Q: What chemical problem does this site pose? The target is a PIN domain-containing protein, and the binder is a 72-residue minibinder that lays two helices against it.
Target sequence: MKSKKIILIDADVVSHFITGGAITLLPTIFKNKIKILDKVYDELSKFRNKKAEVDNLLRFKLIEKIDFPEENHEIRKEYMHIKKVMFKGDGEAACLAVVRKTKDILASSNLRDIASYCKMHELDYLTTMDFLCEAKTKNIMSETDCDNFIKRVKDAGSKLPVNSMKDYNCKS
Starting binder sequence: HAAERAERIARFARILRVLLEEFRRIERRIRRARRGGDDPRALRAAFRERRQLVRLMIRFLRQIRRSIARDQ

Folding the sequences together gives this model.
């Protein structure tokens, strides 16, 4: 059975889950299979601890790595356009170009610039906060677990839109 | 709520099933290496992979335990 969309996950969400201390829970939060592009894997691999965490998930088939389709001229053209016009890094631009063709779900937390792109092309997307909301709703992570996650991510210098779950409307 | 608890159990069970399948594959590798008189390096690599898998399973089970404890 293969009628379900996958989640194509960008480096920022993976990094948030590593830094937030919940990377082992990442594949449990949604039913969708999680895939990571080679370009995103290469970004994460520049950091030894991130590479180790991602390799654990890949080695034991909890997530899947896929190649950016270099032979697809339409996708490559969109990838180059996004990099030039939206100033996105290789991983993020590659993810956008791929999901535009496949209509799979994008997981990325850098949404200010992406939101209009996804709306224009009718693409579903999930942020790190959407993962935390789902995990809380399904009792995979408590509100306290999520608050600790947010604190760890912010203490490490990364951005999230709120300091705690109470300040975030999960329905939005 | 009972529906949410059942959904959580199903999500954890899916991951545990994947890890158990990986454990069985590693065990088959070990059995083949012992029967074939393979290079000791192949056997050591399979044992190392098994250790890595067991460590990951323990980390995951700790997270499951914390999740279940919150229901009490």
């Amino acid at each position: 059975m293969k009628s379900k969309k996958i989640i194509l996950i960008d480096a920022d969400v993976v990094s948030h889950f590593i830094t937030g201390g919940a990377i082992t829970l990442l594949p449990t939060i949604f039913k969708n299979k999680i895939k990571i592009l080679d370009k995103v894997y290469d970004e994460l691999s520049k950091f030894r601890n991130k590479k180790a965490e991602v390799d654990n998930l890949l080695r034991f088939k909890l997530i899947e790595k896929i190649d950016f389709p270099e032979e697809n001229h339409e996708i490559r053209k969109e990838y180059m356009h996004i990099k030039k016009v939206m100033f996105k890094g290789d991983g993020e631009a590659a993810c956008l170009a791929v999901v535009r063709k496949t209509k799979d779900i994008l997981a990325s937390s850098n949404l200010r610039d992406i939101a209009s792109y996804c709306k224009m092309h009718e693409l579903d997307y999930l942020t790190t906060m959407d993962f935390l909301c789902e995990a809380k709703t399904k009792n995979i992570m408590s509100e306290t677990d999520c608050d600790n996650f947010i604190k760890r991510v912010k203490d490490a210098g990364s951005k999230l839109p709120v300091n705690s779950m109470k300040d975030y409307n999960c329905k939005s | 709520h009972a529906a949410e608890r059942a959904e959580r159990i199903a999500r954890f069970a899916r991951i545990l099933r994947v890890l158990l399948e990986e454990f069985r594959r590693i065990e088959r590798r070990i059995r083949r290496a012992r029967r074939g008189g393979d290079d000791p390096r192949a056997l050591r690599a399979a044992f190392r992979e098994r250790r890595q898998l067991v460590r990951l399973m323990i980390r995951f089970l700790r997270q499951i335990r914390r999740s279940i404890a919150r229901d009490q």

A: The site is mixed. Target Pro27, Thr28, Phe60, Leu62 and Ile140 offer greasy surface, but target Lys31, Lys61 and Lys138 ring it with positive charge, while Glu53, Glu134 and Asp145 add negative spots. A binder has to cover the apolar parts and still satisfy the charges and the exposed backbone. The structures and the binding effects discussed here all come from computation, with a model judging each interface; none is a laboratory measurement.

Q: Take p.Leu53Gly, on helix 2 of the binder. How does that candidate compare with the starting design?

A: It is predicted to be tolerated, ranking level with the start, which stays the working design. Leu53 packs on target Phe60, and Gly53 hardly reaches it. Binder Leu19 and Ile26 pick up contact with Phe60 instead, which may offset the missing side chain.

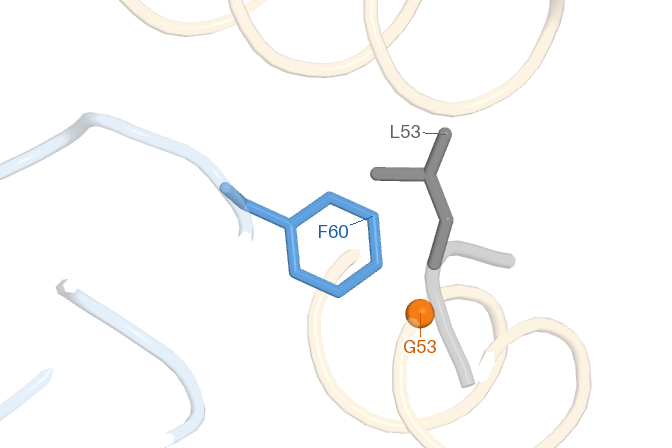
Close-up of p.Leu53Gly, with the old side chain in gray, the new residue in orange and target Phe60 in blue. The close-ups each come from a single predicted structure, whose polar contacts are dashed; the text follows the consensus of the predictions, so the two can differ.

Q: What about p.Ile26Lys/p.Leu53Val, one substitution on each helix?

A: This pair is computed to be highly unfavorable, so the working design stays put. Before the change, Leu53 packs on target Phe60 and Ile26 sits at the edge of the same residue. Afterwards the model has no reliable placement for the binder, so there are no new contacts to interpret. A charged lysine beside an aromatic ring is a plausible liability, but the two substitutions are not separated.

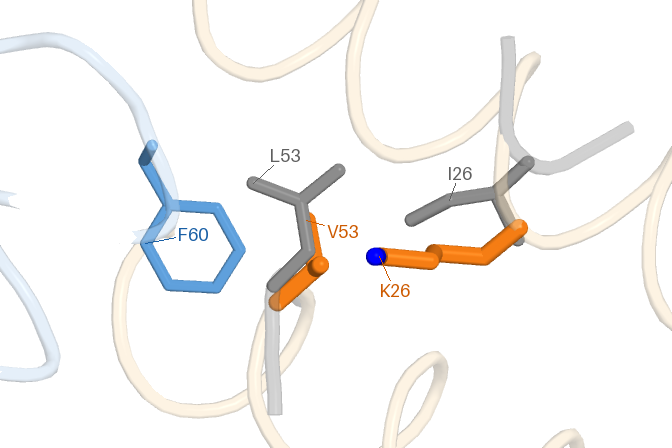
Close-up of p.Ile26Lys/p.Leu53Val near target Phe60.

Q: Next is p.Phe12Leu/p.Glu22Trp/p.Glu49Phe, with two substitutions on helix 1 and one on helix 2.

A: The candidate is expected to be a much weaker binder and is not carried forward. In the working design, Phe12 packs on target Thr28 and Ile140, Glu22 forms a salt bridge with target Lys61 and touches Phe60, and Glu49 also lies on Phe60. The trio trades two acids for large apolar groups, and perhaps the lost charge matters. With the binding pose itself uncertain, the contacts cannot say which substitution is at fault.

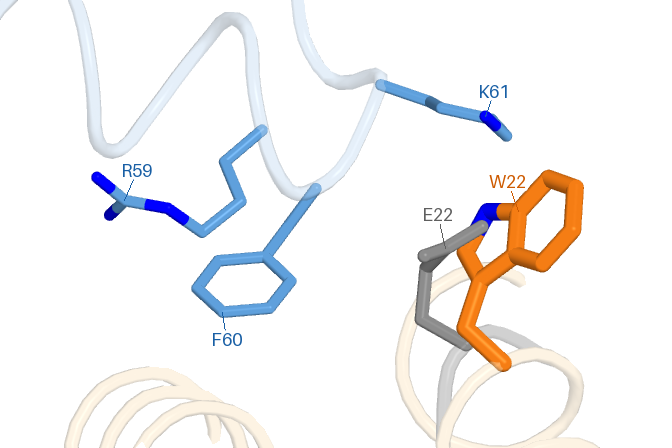
Close-up of p.Glu22Trp, laid onto the earlier design's pose, with target Arg59, Phe60 and Lys61.

Q: Now a single substitution near the start of helix 1, p.Glu7Ile.

A: It is predicted to be advantageous, and it becomes the working design. Glu7 makes a salt bridge with target Lys31 and packs on target Lys138. Ile7 gives up the salt bridge but keeps the Lys138 contact, while binder Arg11 shifts from Lys138 toward target Phe30 and Lys31. A likely reason is that an apolar side chain suits the carbon chain of Lys138 without needing a charge partner.

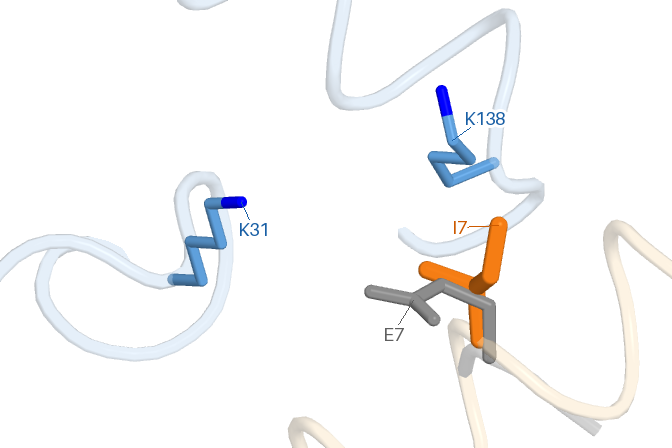
Close-up of p.Glu7Ile with target Lys31 and Lys138.

Q: On that background, how does p.Ile15Pro/p.Glu22Pro fare, with both prolines inside helix 1?

A: It is computed to be severely damaging, and Ile7 alone remains the working design. The whole pose shifts. Position 15 leaves target Pro27 and Leu62 for Ile140, position 22 loses its salt bridge with Lys61, and Ile7 and Arg8 lose their holds on Lys138 and Asn139. Proline disfavors the middle of a helix, which probably explains the disruption, though the share of each proline is unknown.

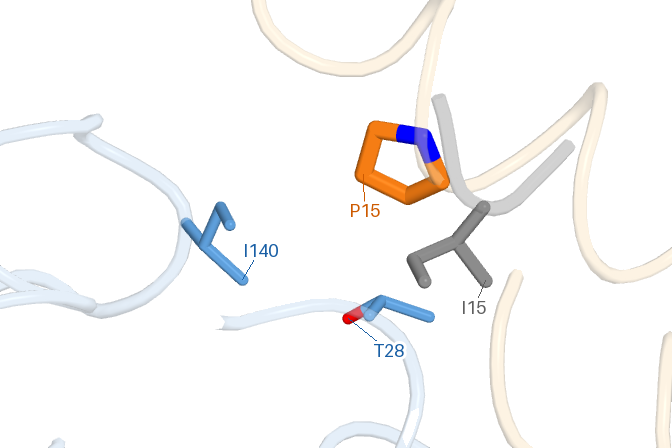
Close-up of p.Ile15Pro, with the old binder laid onto the new pose, beside target Thr28 and Ile140.

Q: And p.Glu4Lys/p.Glu22Asp, which reverses one charge on helix 1 and shortens another side chain?

A: The pair is predicted to be tolerated, with no real change in rank, so the working design is kept. Lys4 packs on target Thr137, where Glu4 makes only loose contact. Asp22 still touches Phe60 but loses the salt bridge with Lys61, perhaps because its side chain is shorter. The small gain and the loss may cancel.

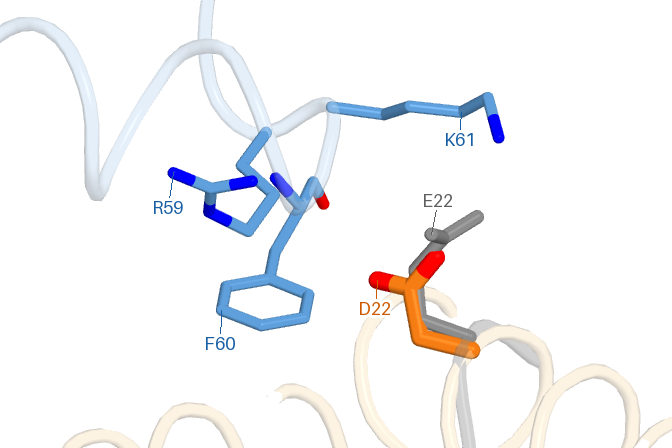
Close-up of p.Glu22Asp with target Arg59, Phe60 and Lys61.

Q: Suppose positions 22 and 49 both become apolar: p.Glu22Phe/p.Glu49Ile.

A: Binding is expected to be far weaker, and the working design does not change. Glu22 pairs with target Lys61 and Glu49 packs on Phe60; for the replacements, the model settles on no dependable pose. Removing two acids near a lysine is a possible cause, but nothing here isolates either position.

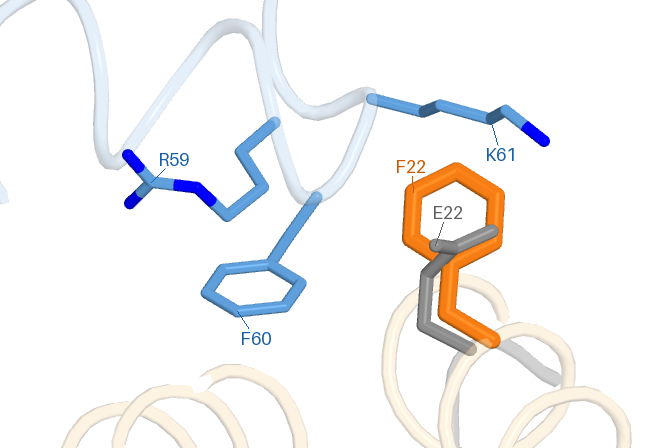
Close-up of p.Glu22Phe, laid onto the earlier design's pose, with target Arg59, Phe60 and Lys61.

Q: How about p.Glu4Lys/p.Arg11Lys/p.Glu49Tyr?

A: That candidate is computed to be strongly unfavorable and is dropped. Arg11 does a lot in the working design: it bonds to the backbone of target Ile29, forms a salt bridge with Glu134 and packs on Thr28, Phe30 and Lys31. Lysine keeps the positive charge but is smaller and has fewer hydrogen-bonding groups, so it may not cover all those roles. Still, the pose is unreliable and the three substitutions came together.

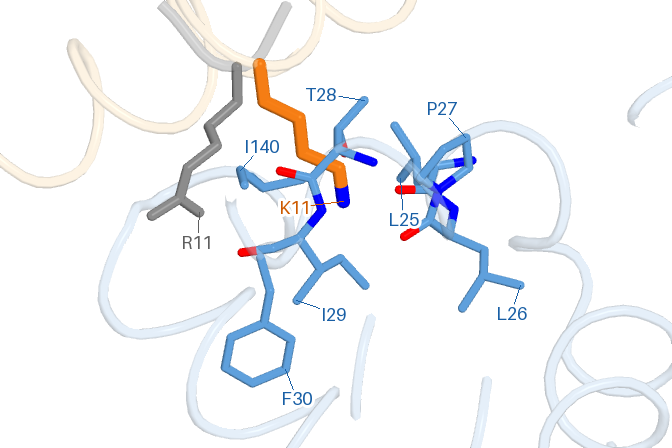
Close-up of p.Arg11Lys, laid onto the earlier design's pose, with target residues including Thr28, Ile29 and Phe30.

Q: Then p.Glu4Asn/p.Glu22Gln/p.Leu56Phe, two on helix 1 and one on helix 2?

A: This trio is expected to be a stronger binder and becomes the working design. Asn4 hydrogen-bonds to the backbone of target Thr137 and packs on Lys138. Gln22 loses the salt bridge but still packs on Phe60 and Lys61. Leu56 touches only Phe60, whereas Phe56 reaches Thr24, Asn56, Leu57, Phe60 and Leu62 of the target. The larger aromatic ring plausibly helps by covering more apolar surface, but the gain belongs to the set.

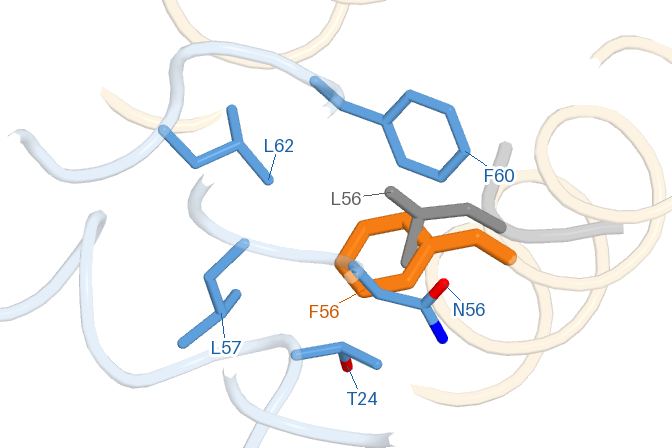
Close-up of p.Leu56Phe with target Thr24, Asn56, Leu57, Phe60 and Leu62.

Q: Consider p.Ile15Val/p.Phe60Leu, which trims one apolar side chain on each helix.

A: It is predicted to be advantageous, and both substitutions are carried forward. Val15 keeps every contact of Ile15, on target Pro27, Thr28 and Leu62. Binder Leu60 holds only Thr24, where binder Phe60 also touches Leu25 and Thr28. Meanwhile Arg14 and Arg70 gain hydrogen bonds to the backbone of target Phe30 and Ile140. Smaller side chains may ease the fit, but the contacts do not settle it.

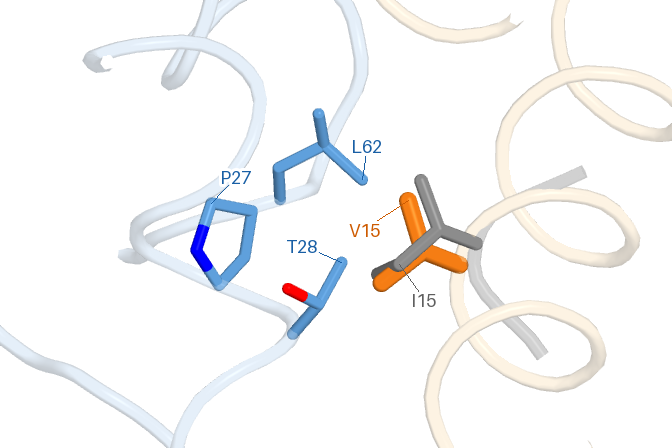
Close-up of p.Ile15Val with target Pro27, Thr28 and Leu62.

Q: What follows from p.Val18Ala/p.Leu53Gly/p.Gln63Leu?

A: The candidate is expected to be a weaker binder, so the working design stands. Ala18 loses the packing of Val18 on target Lys61 and Leu62, and Gly53 again nearly loses Phe60. Leu63 still packs on Leu25 but cannot make Gln63's hydrogen bonds to Thr24 and the backbone of Gly21. Lost polar and apolar contacts both fit the result, in unknown proportion.

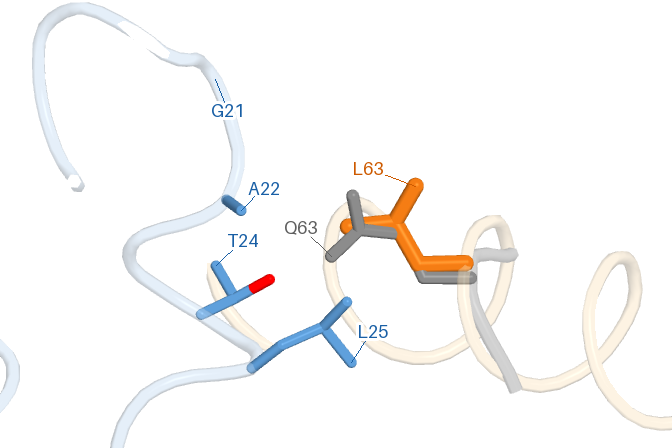
Close-up of p.Gln63Leu with target Gly21, Ala22, Thr24 and Leu25.

Q: And p.Arg48Lys/p.Gln52Ser, both on helix 2?

A: These are predicted to be tolerated, with the rank essentially unchanged and the working design kept. Position 48 has no steady target contact either way. Gln52 hydrogen-bonds to target Arg59, and the shorter Ser52 does not, so that bond seems to contribute little.

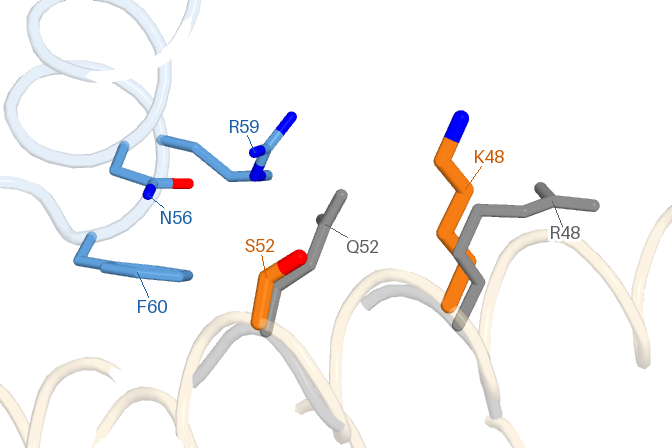
Close-up of p.Arg48Lys/p.Gln52Ser with target Asn56, Arg59 and Phe60.

Q: Does p.Glu49Asn, alone on helix 2, change anything?

A: Little; it is computed to be neutral, and the working design keeps Glu49. Glu49 packs on target Arg59, while Asn49 only grazes it. Arg70 also loses its hydrogen bonds to the backbone of Asn139 and Ile140, a loss that might be expected to cost more, and the contacts do not explain why it doesn't.

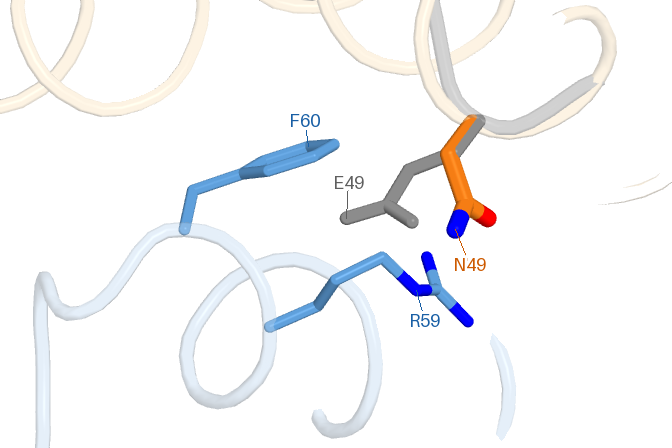
Close-up of p.Glu49Asn with target Arg59 and Phe60.

Q: Try bulk instead, with p.Val18Trp/p.Gln63Tyr.

A: The pair is computed to be unfavorable and is not adopted. Trp18 keeps Lys61 but loses Leu62. Tyr63 keeps the backbone of Gly21 and Leu25 but loses the hydrogen bond to Thr24. Arg8, Arg14 and Arg70 each lose a backbone hydrogen bond as well, so the extra size may disturb the wider fit.

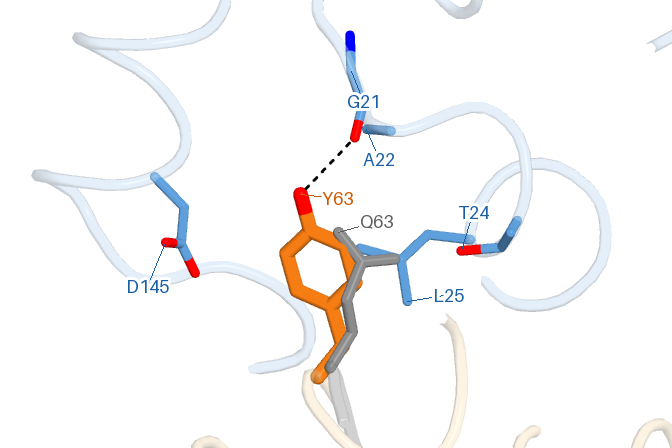
Close-up of p.Gln63Tyr with target Gly21, Ala22, Thr24, Leu25 and Asp145.

Q: How does p.Gln22Asp/p.Leu53Met do, with one substitution per helix?

A: It is predicted to be highly damaging, leaving the working design as it was. Gln22 packs on target Phe60 and Lys61, and the shorter Asp22 makes only loose contact there. Met53 still packs on Phe60, as Leu53 does. These modest differences do not account for so large a drop, especially as Asp22 is tolerated in an earlier combination.

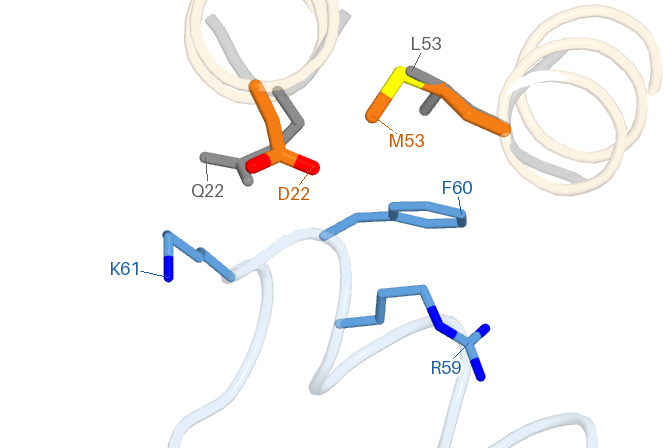
Close-up of p.Gln22Asp/p.Leu53Met with target Arg59, Phe60 and Lys61.

Q: What about p.His1Gly/p.Glu49Asn/p.Arg66Lys?

A: The trio is predicted to be tolerated, level with the working design, which is retained. Position 1 touches nothing steadily before or after. Asn49 packs on and hydrogen-bonds to target Arg59, and Lys66 preserves the salt bridge with Asp145, as its matching charge would suggest.

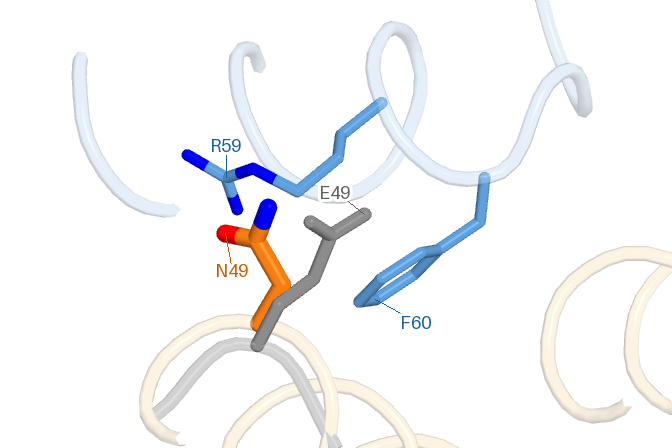
Close-up of p.Glu49Asn with target Arg59 and Phe60.

Q: Which design is the best overall, then?

A: It is the one carrying p.Glu4Asn, p.Glu7Ile, p.Ile15Val, p.Glu22Gln, p.Leu56Phe and p.Phe60Leu, predicted to be a far stronger binder than the start.
Final binder sequence: HAANRAIRIARFARVLRVLLEQFRRIERRIRRARRGGDDPRALRAAFRERRQLVRFMIRLLRQIRRSIARDQ

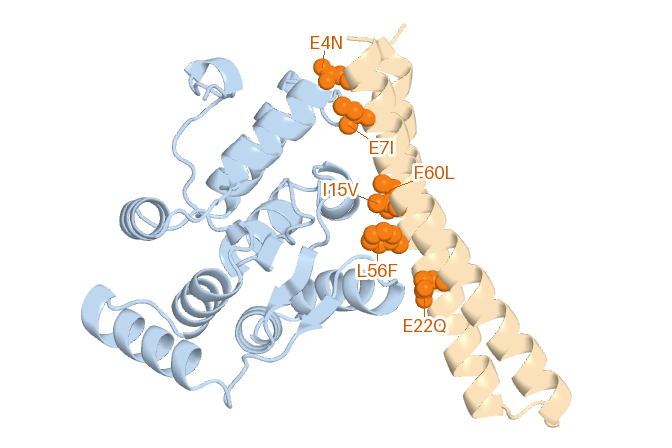
The whole final complex, with the target in pale blue, the binder in pale orange and the side chains that differ from the start as orange spheres.

Q: What does this target want from a binder?

A: The predictions favor an apolar side chain at position 7, against Lys138; this is the one gain pinned to a single substitution. They also favor medium-sized apolar groups at 15 and 18, facing Leu62, and an aromatic at 56 across Phe60 and its neighbors, though position 56 was never tested alone. Gln63 looks worth keeping for its polar contacts, since both replacements came in weaker combinations. Arg11 seems suited to Ile29 and Glu134, and a positive charge at 66 suits Asp145. Arg8, Arg14 and Arg70 reach exposed backbone, but no substitution tests them.

Positions 48 and 52 appear forgiving, and 49 accepts Asn. What the predictions advise against is proline within helix 1, and, more tentatively, large apolar groups at 22 and 49, which appear only in combinations that fare badly. Position 53 remains unclear: glycine is tolerated alone, yet valine and methionine appear in poor combinations.